The target is a recombinase-like domain-containing protein from Hyphomicrobiales, possibly a single domain of it: MSYSYPYLSPHQSRRHEPTQWQIELASAIESIFAKGAQTLDELVDGLNSSRVRPLDGGPWTADKYTKLMRELDA

The starting binder is an antibody Fv: VH: EVQLEQSGAELMKPGASVKISCKATGYIFLAYPIEWIKQRPGHSLEWIGEIIPHSGETYYNEKVKGKVTFTADASSNTAYMQLSSLTSEDSAVYYCARDSILSKYWGQGTTLTVSS VL: DIELTQSPATLSVTPGDSVSLSCRASQSGSYLFHWYQQKSHESPRLLIKYISYRISGIPSRFSGSGSGTDFTLSINSVETEDFGVYFCQQKYGDTKTFGGGTKLDIK

Backbone model:
């Protein structure tokens, strides 16, 4: 089953604010770094162990992650 | 603790080439794009482009196509920008930067002076 | 190809004043629109990301708003540390564009 893109919550009605999914992703990345990840593969492994999923479904890969960071201006 | 340390100032002659470095520490180098920004004295910021270190993919402002080449070296956590066929229009401060979802980090800038 | 026009070019204010800095895009773009501050002889600093999201550590007197082609950075009760130049930036397609900047002078 593919992962659905998180929609804005009622209190985040403006489209220009970060989505709940973007906030959760940022938090997950920080947590993975805090636990000592030092390579992109370790970051990707950490993300695949988290609750946060790619918007198009399936597992995180290095390619999906790095492309997404560019797309989010991240 | 994220730091982008750029190479030192350069004084160059017209027609030469120069390579500016941006060494990344405090984060996973392959996890984020590195972008480059130009600022001429008394002018605004100008986005030059970016590289994705993991794939080597590059994206350039059309105005600098053919002038600029980006590379990245994962073994040294360093991104490079090479400028060719230098003219006085290339005299500027050049920044590298790395975005994240909720923040942005900048290098200290590298001053390039091109004079005859 | 998008152009960002910032106005005014220079704005002189007394500490405690509230100001609005304008950035107008030549055509409607994405929500990937950001505000930066640059103080003399320093690298730029990100203030507001995605039109209105204030970055951690940025004082609450800064806020961003706008949509379509018209964007505003508001500074409520300007402080002396706010002196500098402010730039807007927007991504359109695969490229990014900066505005020309607004210089904020503190009297």
């Amino acid at each position: 089953m593919s992962y659905s893109y998180p929609y804005l919550s009622p209190h985040q009605s403006r489209r220009h604010e970060p989505t709940q999914w973007q906030i959760e992703l940022a938090s997950a990345i920080e947590s993975i770094f805090a636990k000592g990840a030092q390579t992109l593969d370790e970051l990707v492994d950490g993300l695949n162990s988290s609750r946060v999923r790619p918007l198009d479904g399936g597992p995180w890969t290095a390619d999906k992650y790095t492309k997404l960071m560019r797309e989010l201006d991240a | 603790e994220v730091q982008l340390e750029q190479s030192g100032a350069e004084l160059m002659k017209p027609g030469a080439s120069v390579k500016i470095s941006c060494k990344a520490t405090g984060y996973i180098f392959l996890a984020y794009p590195i972008e480059w920004i130009k600022q001429r004295p008394g002018h605004s910021l100008e986005w030059i482009g970016e590289i994705i270190p993991h794939s080597g993919e590059t994206y350039y402002n059309e105005k600098v196509k053919g002038k600029v080449t980006f590379t990245a070296d994962a073994s040294s956590n360093t991104a490079y920008m090479q400028l060719s066929s230098l003219t006085s229009e290339d005299s500027a401060v050049y920044y590298c930067a790395r975005d994240s979802i909720l923040s942005k980090y900048w290098g200290q800038g590298t001053t390039l002076t091109v004079s005859s | 190809d998008i152009e960002l026009t910032q106005s005014p070019a220079t704005l002189s204010v007394t500490p405690g004043d509230s100001v609005s800095l304008s950035c107008r895009a030549s055509q409607s773009g994405s929500y990937l629109f950001h505000w930066y501050q640059q103080k003399s002889h320093e690298s730029p600093r990100l203030l507001i990301k995605y039109i209105s999201y204030r970055i951690s550590g940025i004082p609450s007197r800064f806020s961003g708003s706008g949509s379509g082609t018209d964007f505003t950075l508001s500074i409520n009760s300007v402080e002396t540390e706010d002196f500098g130049v402010y730039f807007c930036q927007q991504k359109y397609g695969d490229t990014k564009t900066f505005g020309g900047g607004t210089k904020l002078d503190i009297k």

Heavy-chain residues carry the prefix H:, light-chain residues L:, and target residues none; numbering is sequential along each chain. Every structure and every verdict on binding here comes from computation, with no experiment behind it.

The site is mostly helical. CDR-H1 covers a hydrophobic patch around Phe33, Leu40 and Met69, while CDR-H3 reaches Pro18, Leu25 and Ala26. Both chains meet the charged Arg70 and Asp73, and CDR-L2 lies along the loop holding His16 and Pro18. Each mutant is built from and compared with the incumbent, the best design so far.

Problem: What does phenylalanine in place of L:Tyr53 do?

Solution: The mutant ranks about level and is not kept. Either ring rests against Pro18 from CDR-L2, so the hydroxyl appears dispensable.

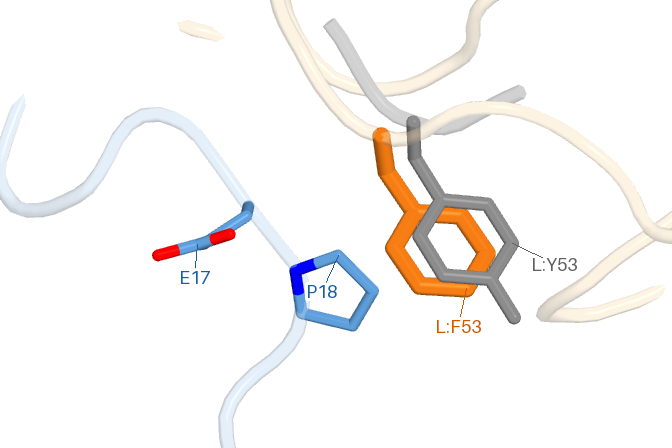
Phenylalanine in place of L:Tyr53 near Glu17 and Pro18, with the old side chain gray, the new one orange and target residues blue. Each close-up shows one of several predicted models, with close polar atoms joined by dashes; some don't hold up in repeat predictions, and the text doesn't count them.

Problem: How does a mutant fare with alanine in place of H:Pro33, arginine in place of H:Ser100, phenylalanine in place of L:Tyr31 and methionine in place of L:Tyr53?

Solution: It ranks far lower and is dropped. H:Pro33 lies against Arg70 and L:Tyr53 against Pro18 in the incumbent, while the other two only graze the target. The mutant cannot be placed reliably, and no single mutation can be blamed.

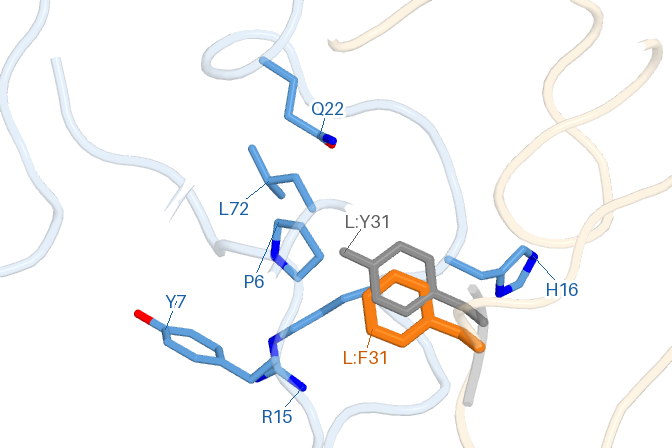
Phenylalanine in place of L:Tyr31, with His16, Gln22 and Leu72 among the target residues shown.

Problem: What follows from proline in place of both H:Leu30 and H:Glu50?

Solution: The pair is expected to hurt, so the incumbent stays. H:Pro30 still meets Leu40, but H:Pro50 hardly reaches Arg70, with which the glutamate forms a salt bridge. Losing that charge pair is a plausible cause, though either proline could also strain the backbone.

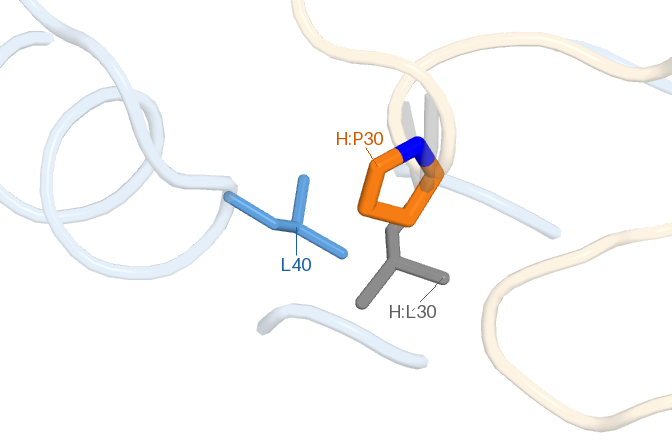
Proline in place of H:Leu30, beside Leu40.

Problem: What about glycine in place of H:Tyr59, in CDR-H2?

Solution: The ranking hardly moves, and the tyrosine stays. Its contact with Arg70 all but disappears, and Arg70 trades a salt bridge with L:Asp94 for one with H:Glu57. A spare acidic partner may explain the tolerance.

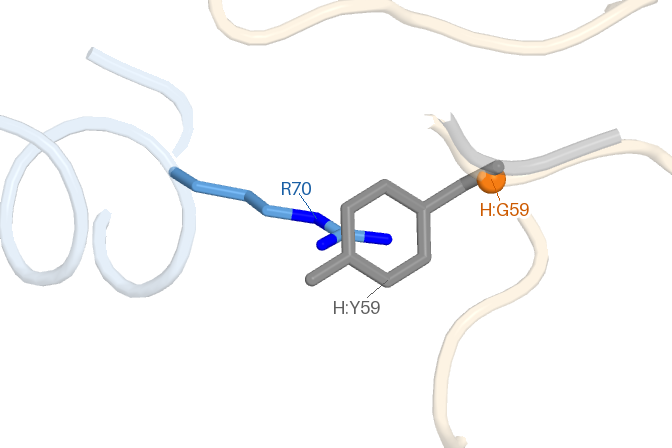
Glycine in place of H:Tyr59, beside Arg70.

Problem: What is the effect of phenylalanine in place of H:Leu102, in CDR-H3?

Solution: This mutant ranks higher and becomes the incumbent. The ring keeps leucine's contacts with Pro18 and Ala26 and also reaches Ile23. A larger hydrophobic side chain probably covers this nonpolar surface more fully.

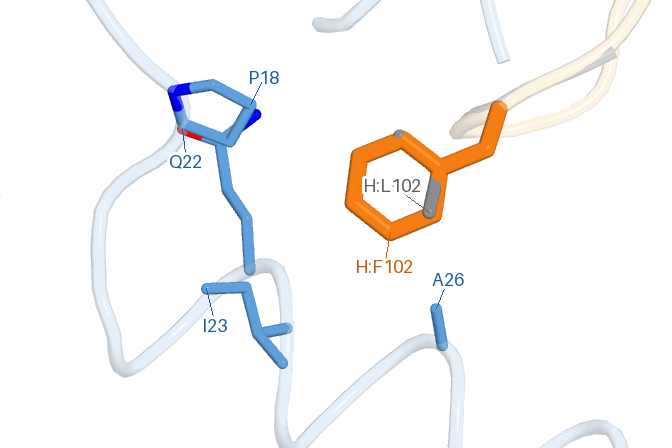
Phenylalanine in place of H:Leu102, among Pro18, Gln22, Ile23 and Ala26.

Problem: How do threonine in place of H:Ile28 and glutamate in place of L:Tyr53 fare together?

Solution: They rank worse and are set aside. Threonine gains a hydrogen bond to the Gln38 backbone but gives up isoleucine's contact with Leu40, and glutamate lets go of Pro18. Both remove nonpolar contact, so either could be responsible.

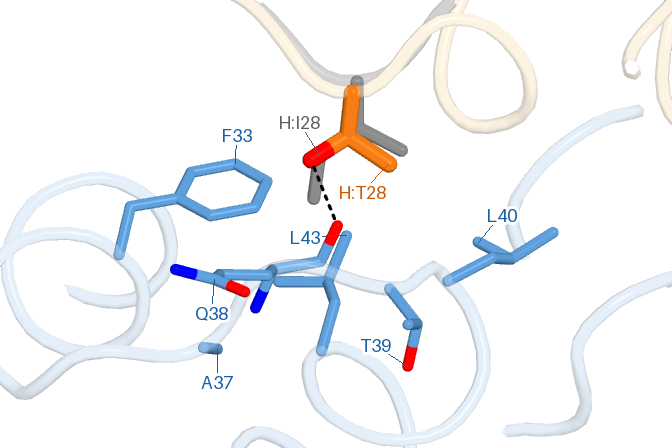
Threonine in place of H:Ile28, near Phe33, Gln38, Thr39 and Leu40.

Problem: What happens with valine in place of L:Ser52?

Solution: Predicted binding is essentially unchanged, and serine is retained. A hydrogen bond to the His16 backbone gives way to contact with Glu17, apparently an even trade.

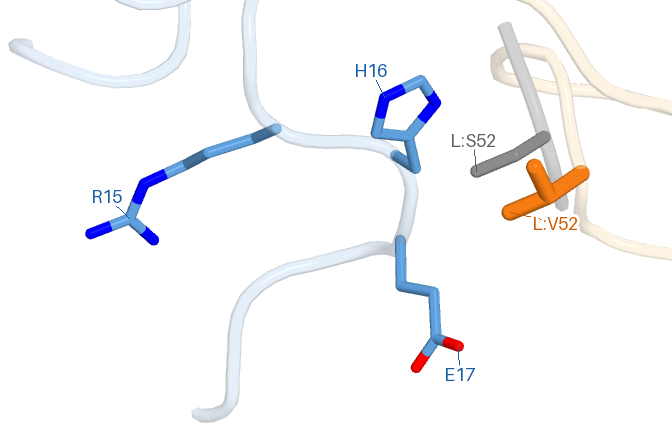
Valine in place of L:Ser52, near Arg15, His16 and Glu17.

Problem: And with valine in place of L:Ile51?

Solution: The mutant ranks alongside the incumbent without replacing it. Both side chains touch His16, so isoleucine's extra carbon seems to add little.

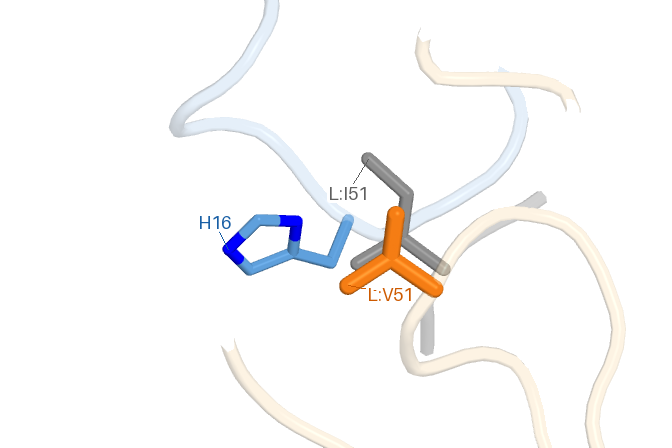
Valine in place of L:Ile51, beside His16.

Problem: What comes of phenylalanine in place of H:Tyr32 with leucine in place of H:Phe102?

Solution: The result is roughly a tie, and neither is kept. H:Phe32 holds Phe33 and Met69 but loses Ala74 and the hydrogen bond to Tyr65, which bonds to the H:Ala31 backbone instead. H:Leu102 gives up Ile23. Since leucine ranks below phenylalanine there on its own, H:Phe32 may be making up the difference.

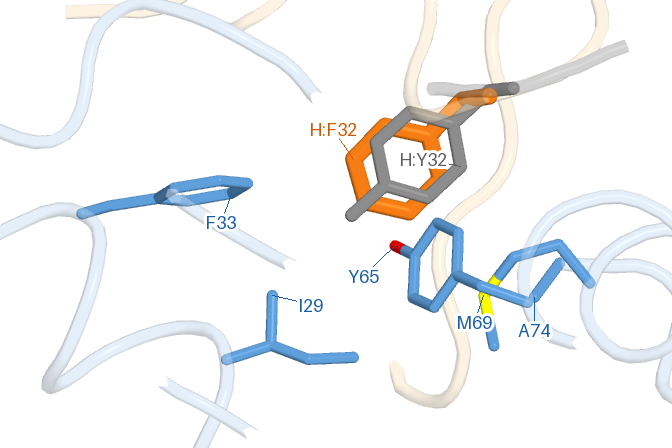
Phenylalanine in place of H:Tyr32, near Phe33, Tyr65, Met69 and Ala74.

Problem: Where does a mutant rank with threonine in place of H:Ile28, glutamine in place of H:Ala31, isoleucine in place of H:Tyr59 and serine in place of L:Lys91?

Solution: It ranks far worse and is discarded. Its binding mode is uncertain, so only the old contacts offer clues. Serine cannot reproduce the salt bridge from L:Lys91 to Asp73, threonine offers the hydrophobic patch less, and glutamine may crowd a spot where alanine just brushes Leu40 and Tyr65. The ring against Arg70 goes too.

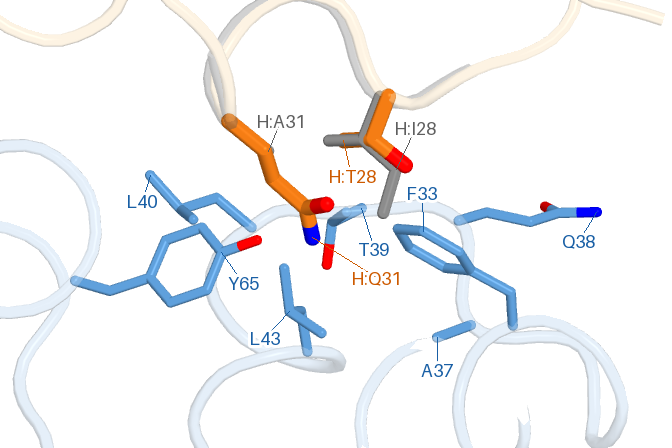
Threonine in place of H:Ile28 and glutamine in place of H:Ala31, overlaid on the incumbent's pose near Phe33, Leu40 and Tyr65.

Problem: What results from arginine in place of H:Leu30, lysine in place of H:Ser100, aspartate in place of L:Tyr53 and leucine in place of L:Lys91?

Solution: The set is expected to hurt badly and is not adopted. No dependable complex emerges. Charges replace the side chains touching Leu40 and Pro18, and L:Lys91 no longer pairs with Asp73. The new lysine, at a position close to Asp73, does not rescue the combination.

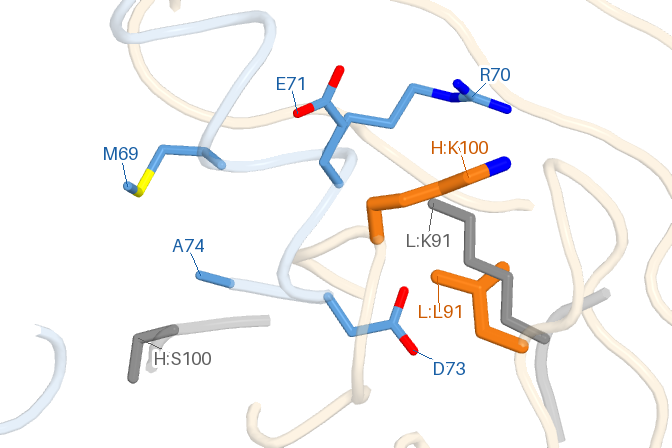
Leucine in place of L:Lys91 and lysine in place of H:Ser100, overlaid on the incumbent's pose near Arg70, Asp73 and Ala74.

Problem: How do tyrosine in place of H:Glu50 and phenylalanine in place of L:Ile51 compare with the incumbent?

Solution: They rank much lower and are left behind. Tyrosine hydrogen-bonds to Arg70 but cannot form the salt bridge, and the one between L:Lys91 and Asp73 also disappears. L:Phe51 still touches His16. The lost charge pairs are the likelier cause, although the mutations are not tested separately.

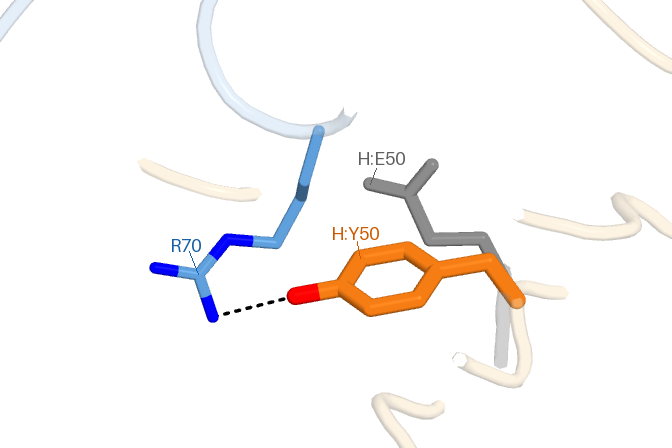
Tyrosine in place of H:Glu50, beside Arg70.

Problem: What about phenylalanine in place of H:Leu30, proline in place of H:Glu50, tyrosine in place of H:Phe102 and leucine in place of L:Lys91?

Solution: This mutant ranks far below the incumbent, which stands. Its position on the target is unresolved. It removes charged partners of both Arg70 and Asp73, enlarges the residue beside Leu40 and brings a hydroxyl to the nonpolar surface around Ile23; any of these may contribute.

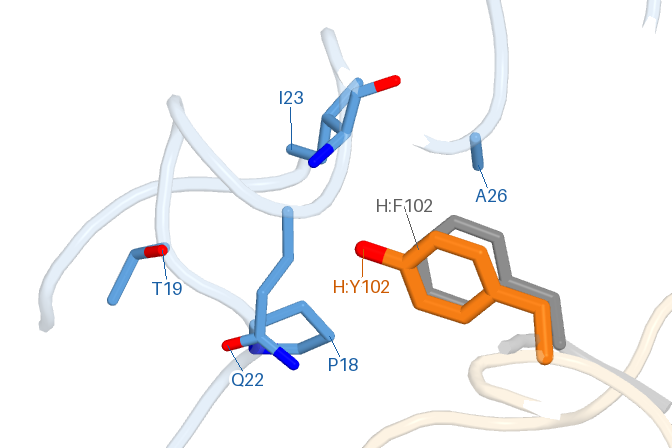
Tyrosine in place of H:Phe102, overlaid on the incumbent's pose near Pro18, Ile23 and Ala26.

Problem: What does arginine in place of H:Ile28 do?

Solution: It is expected to hurt severely, and isoleucine stays. The isoleucine nestles against Phe33, Gln38, Thr39 and Leu40, whereas the mutant finds no trustworthy placement. This mutation acts alone, suggesting that a long, charged side chain suits the patch poorly.

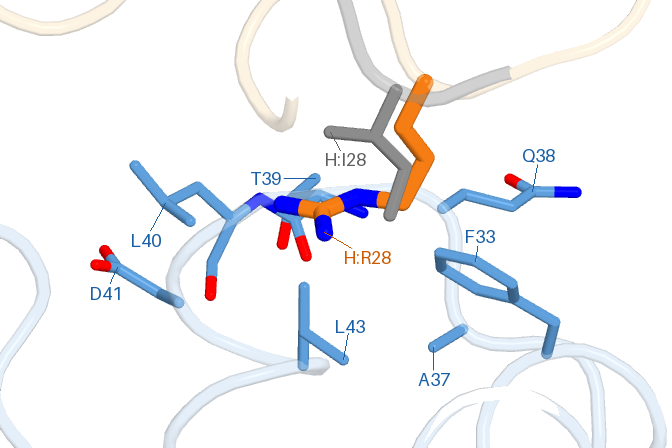
Arginine in place of H:Ile28, overlaid on the incumbent's pose near Phe33, Thr39 and Leu40.

Problem: What is the outcome of phenylalanine in place of H:Tyr32, tyrosine in place of H:His54, threonine in place of L:Ile51 and serine in place of L:Thr95?

Solution: The mutant ranks far higher, and all four pass into the new incumbent. H:Phe32 keeps Phe33 and Met69. H:Tyr54, in CDR-H2, loses histidine's hydrogen bond to Asp63 but retains Leu40, Ala62 and Thr66. L:Thr51 adds a hydrogen bond to His16, while neither residue at L:95 makes a lasting contact.

The binder also shifts on the target, bringing H:Glu35 and H:Glu50 near the like-charged Asp73. These contacts do not account for so large a gain, and the credit belongs to the group.

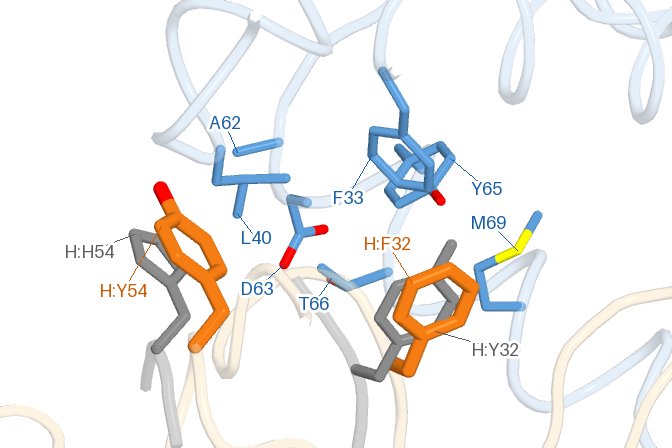
Tyrosine in place of H:His54 and phenylalanine in place of H:Tyr32, near Phe33, Leu40, Asp63, Thr66 and Met69.

Problem: What do glycine in place of L:Tyr31 and lysine in place of L:Leu32, both in CDR-L1, bring?

Solution: They are expected to help, and the mutant takes over as incumbent. In the shifted pose L:Leu32 touches Tyr5 and Leu8; lysine instead forms a salt bridge with Glu17. Elsewhere, H:Lys104 gains a hydrogen bond to the Ala74 backbone. Neither residue at L:31 engages the target steadily, so the new charge pair is the likelier source, though glycine could alter the loop's shape.

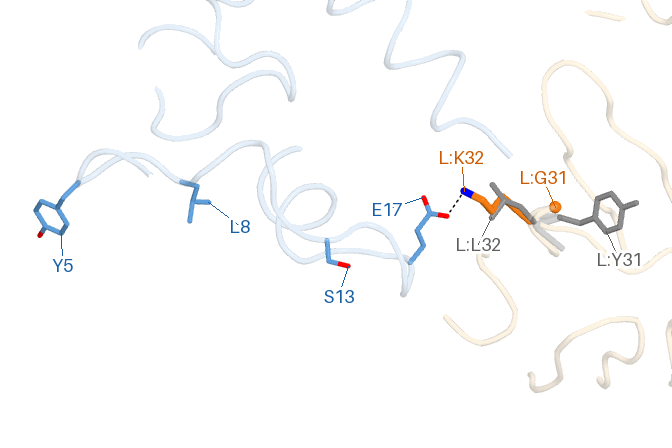
Lysine in place of L:Leu32 and glycine in place of L:Tyr31, near Tyr5, Leu8, Ser13 and Glu17.

Problem: How does a mutant rank with serine in place of H:Tyr54, histidine in place of H:Lys104, leucine in place of L:Tyr50 and phenylalanine in place of L:Tyr53?

Solution: It ranks much worse and is not kept. No credible arrangement is predicted. It removes the ring covering Leu40, Ala62 and Thr66, the ring against Glu17 and Pro18, and the lysine bonded to Ala74. L:Phe53 is neutral alone in the starting design, which points suspicion at the others.

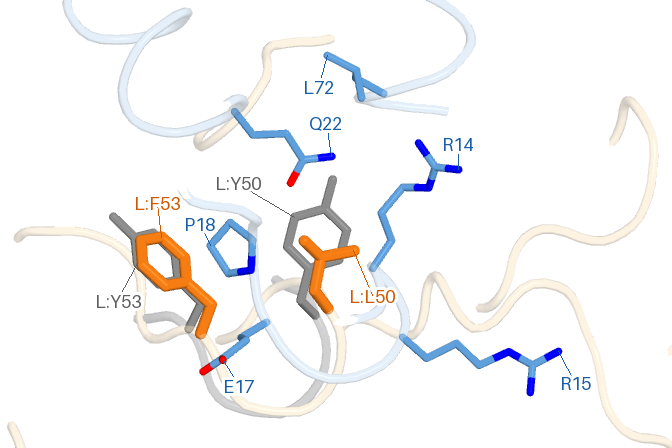
Leucine in place of L:Tyr50 and phenylalanine in place of L:Tyr53, near Glu17, Pro18 and Gln22.

The best design overall carries H:Phe32, H:Tyr54, H:Phe102, L:Gly31, L:Lys32, L:Thr51 and L:Ser95. It ranks far higher than the start, with a confidently predicted interface: VH: EVQLEQSGAELMKPGASVKISCKATGYIFLAFPIEWIKQRPGHSLEWIGEIIPYSGETYYNEKVKGKVTFTADASSNTAYMQLSSLTSEDSAVYYCARDSIFSKYWGQGTTLTVSS VL: DIELTQSPATLSVTPGDSVSLSCRASQSGSGKFHWYQQKSHESPRLLIKYTSYRISGIPSRFSGSGSGTDFTLSINSVETEDFGVYFCQQKYGDSKTFGGGTKLDIK

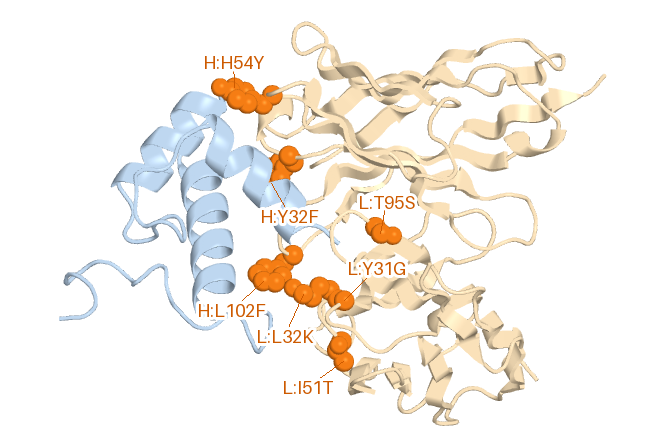
The whole final complex, with the target pale blue, the binder pale orange and side chains that differ from the start as orange spheres.

For this target, the predictions favor hydrophobic cover of its nonpolar surfaces. That means isoleucine at H:28 against Phe33 and Leu40, phenylalanine at H:102 against Pro18, Ile23 and Ala26, and H:Ile101 beside Leu25; the first two have support from single mutations. The best design also places rings at H:32 against Phe33 and Met69, at H:54 against Leu40 and Thr66, and at L:50 and L:53 against Pro18.

They also favor complementary charges, on evidence from combined mutations and modelled contacts: H:Glu50 and L:Asp94 for Arg70, L:Lys91 and L:Lys96 for Asp73, and L:Lys32 for Glu17. H:59, L:51 and L:52 each tolerate a substitution with little predicted effect. The changes to avoid are arginine at H:28 and, less certainly, charged residues facing Pro18 or Leu40 and the removal of H:Glu50 or L:Lys91, since every mutant lacking either ranks lower.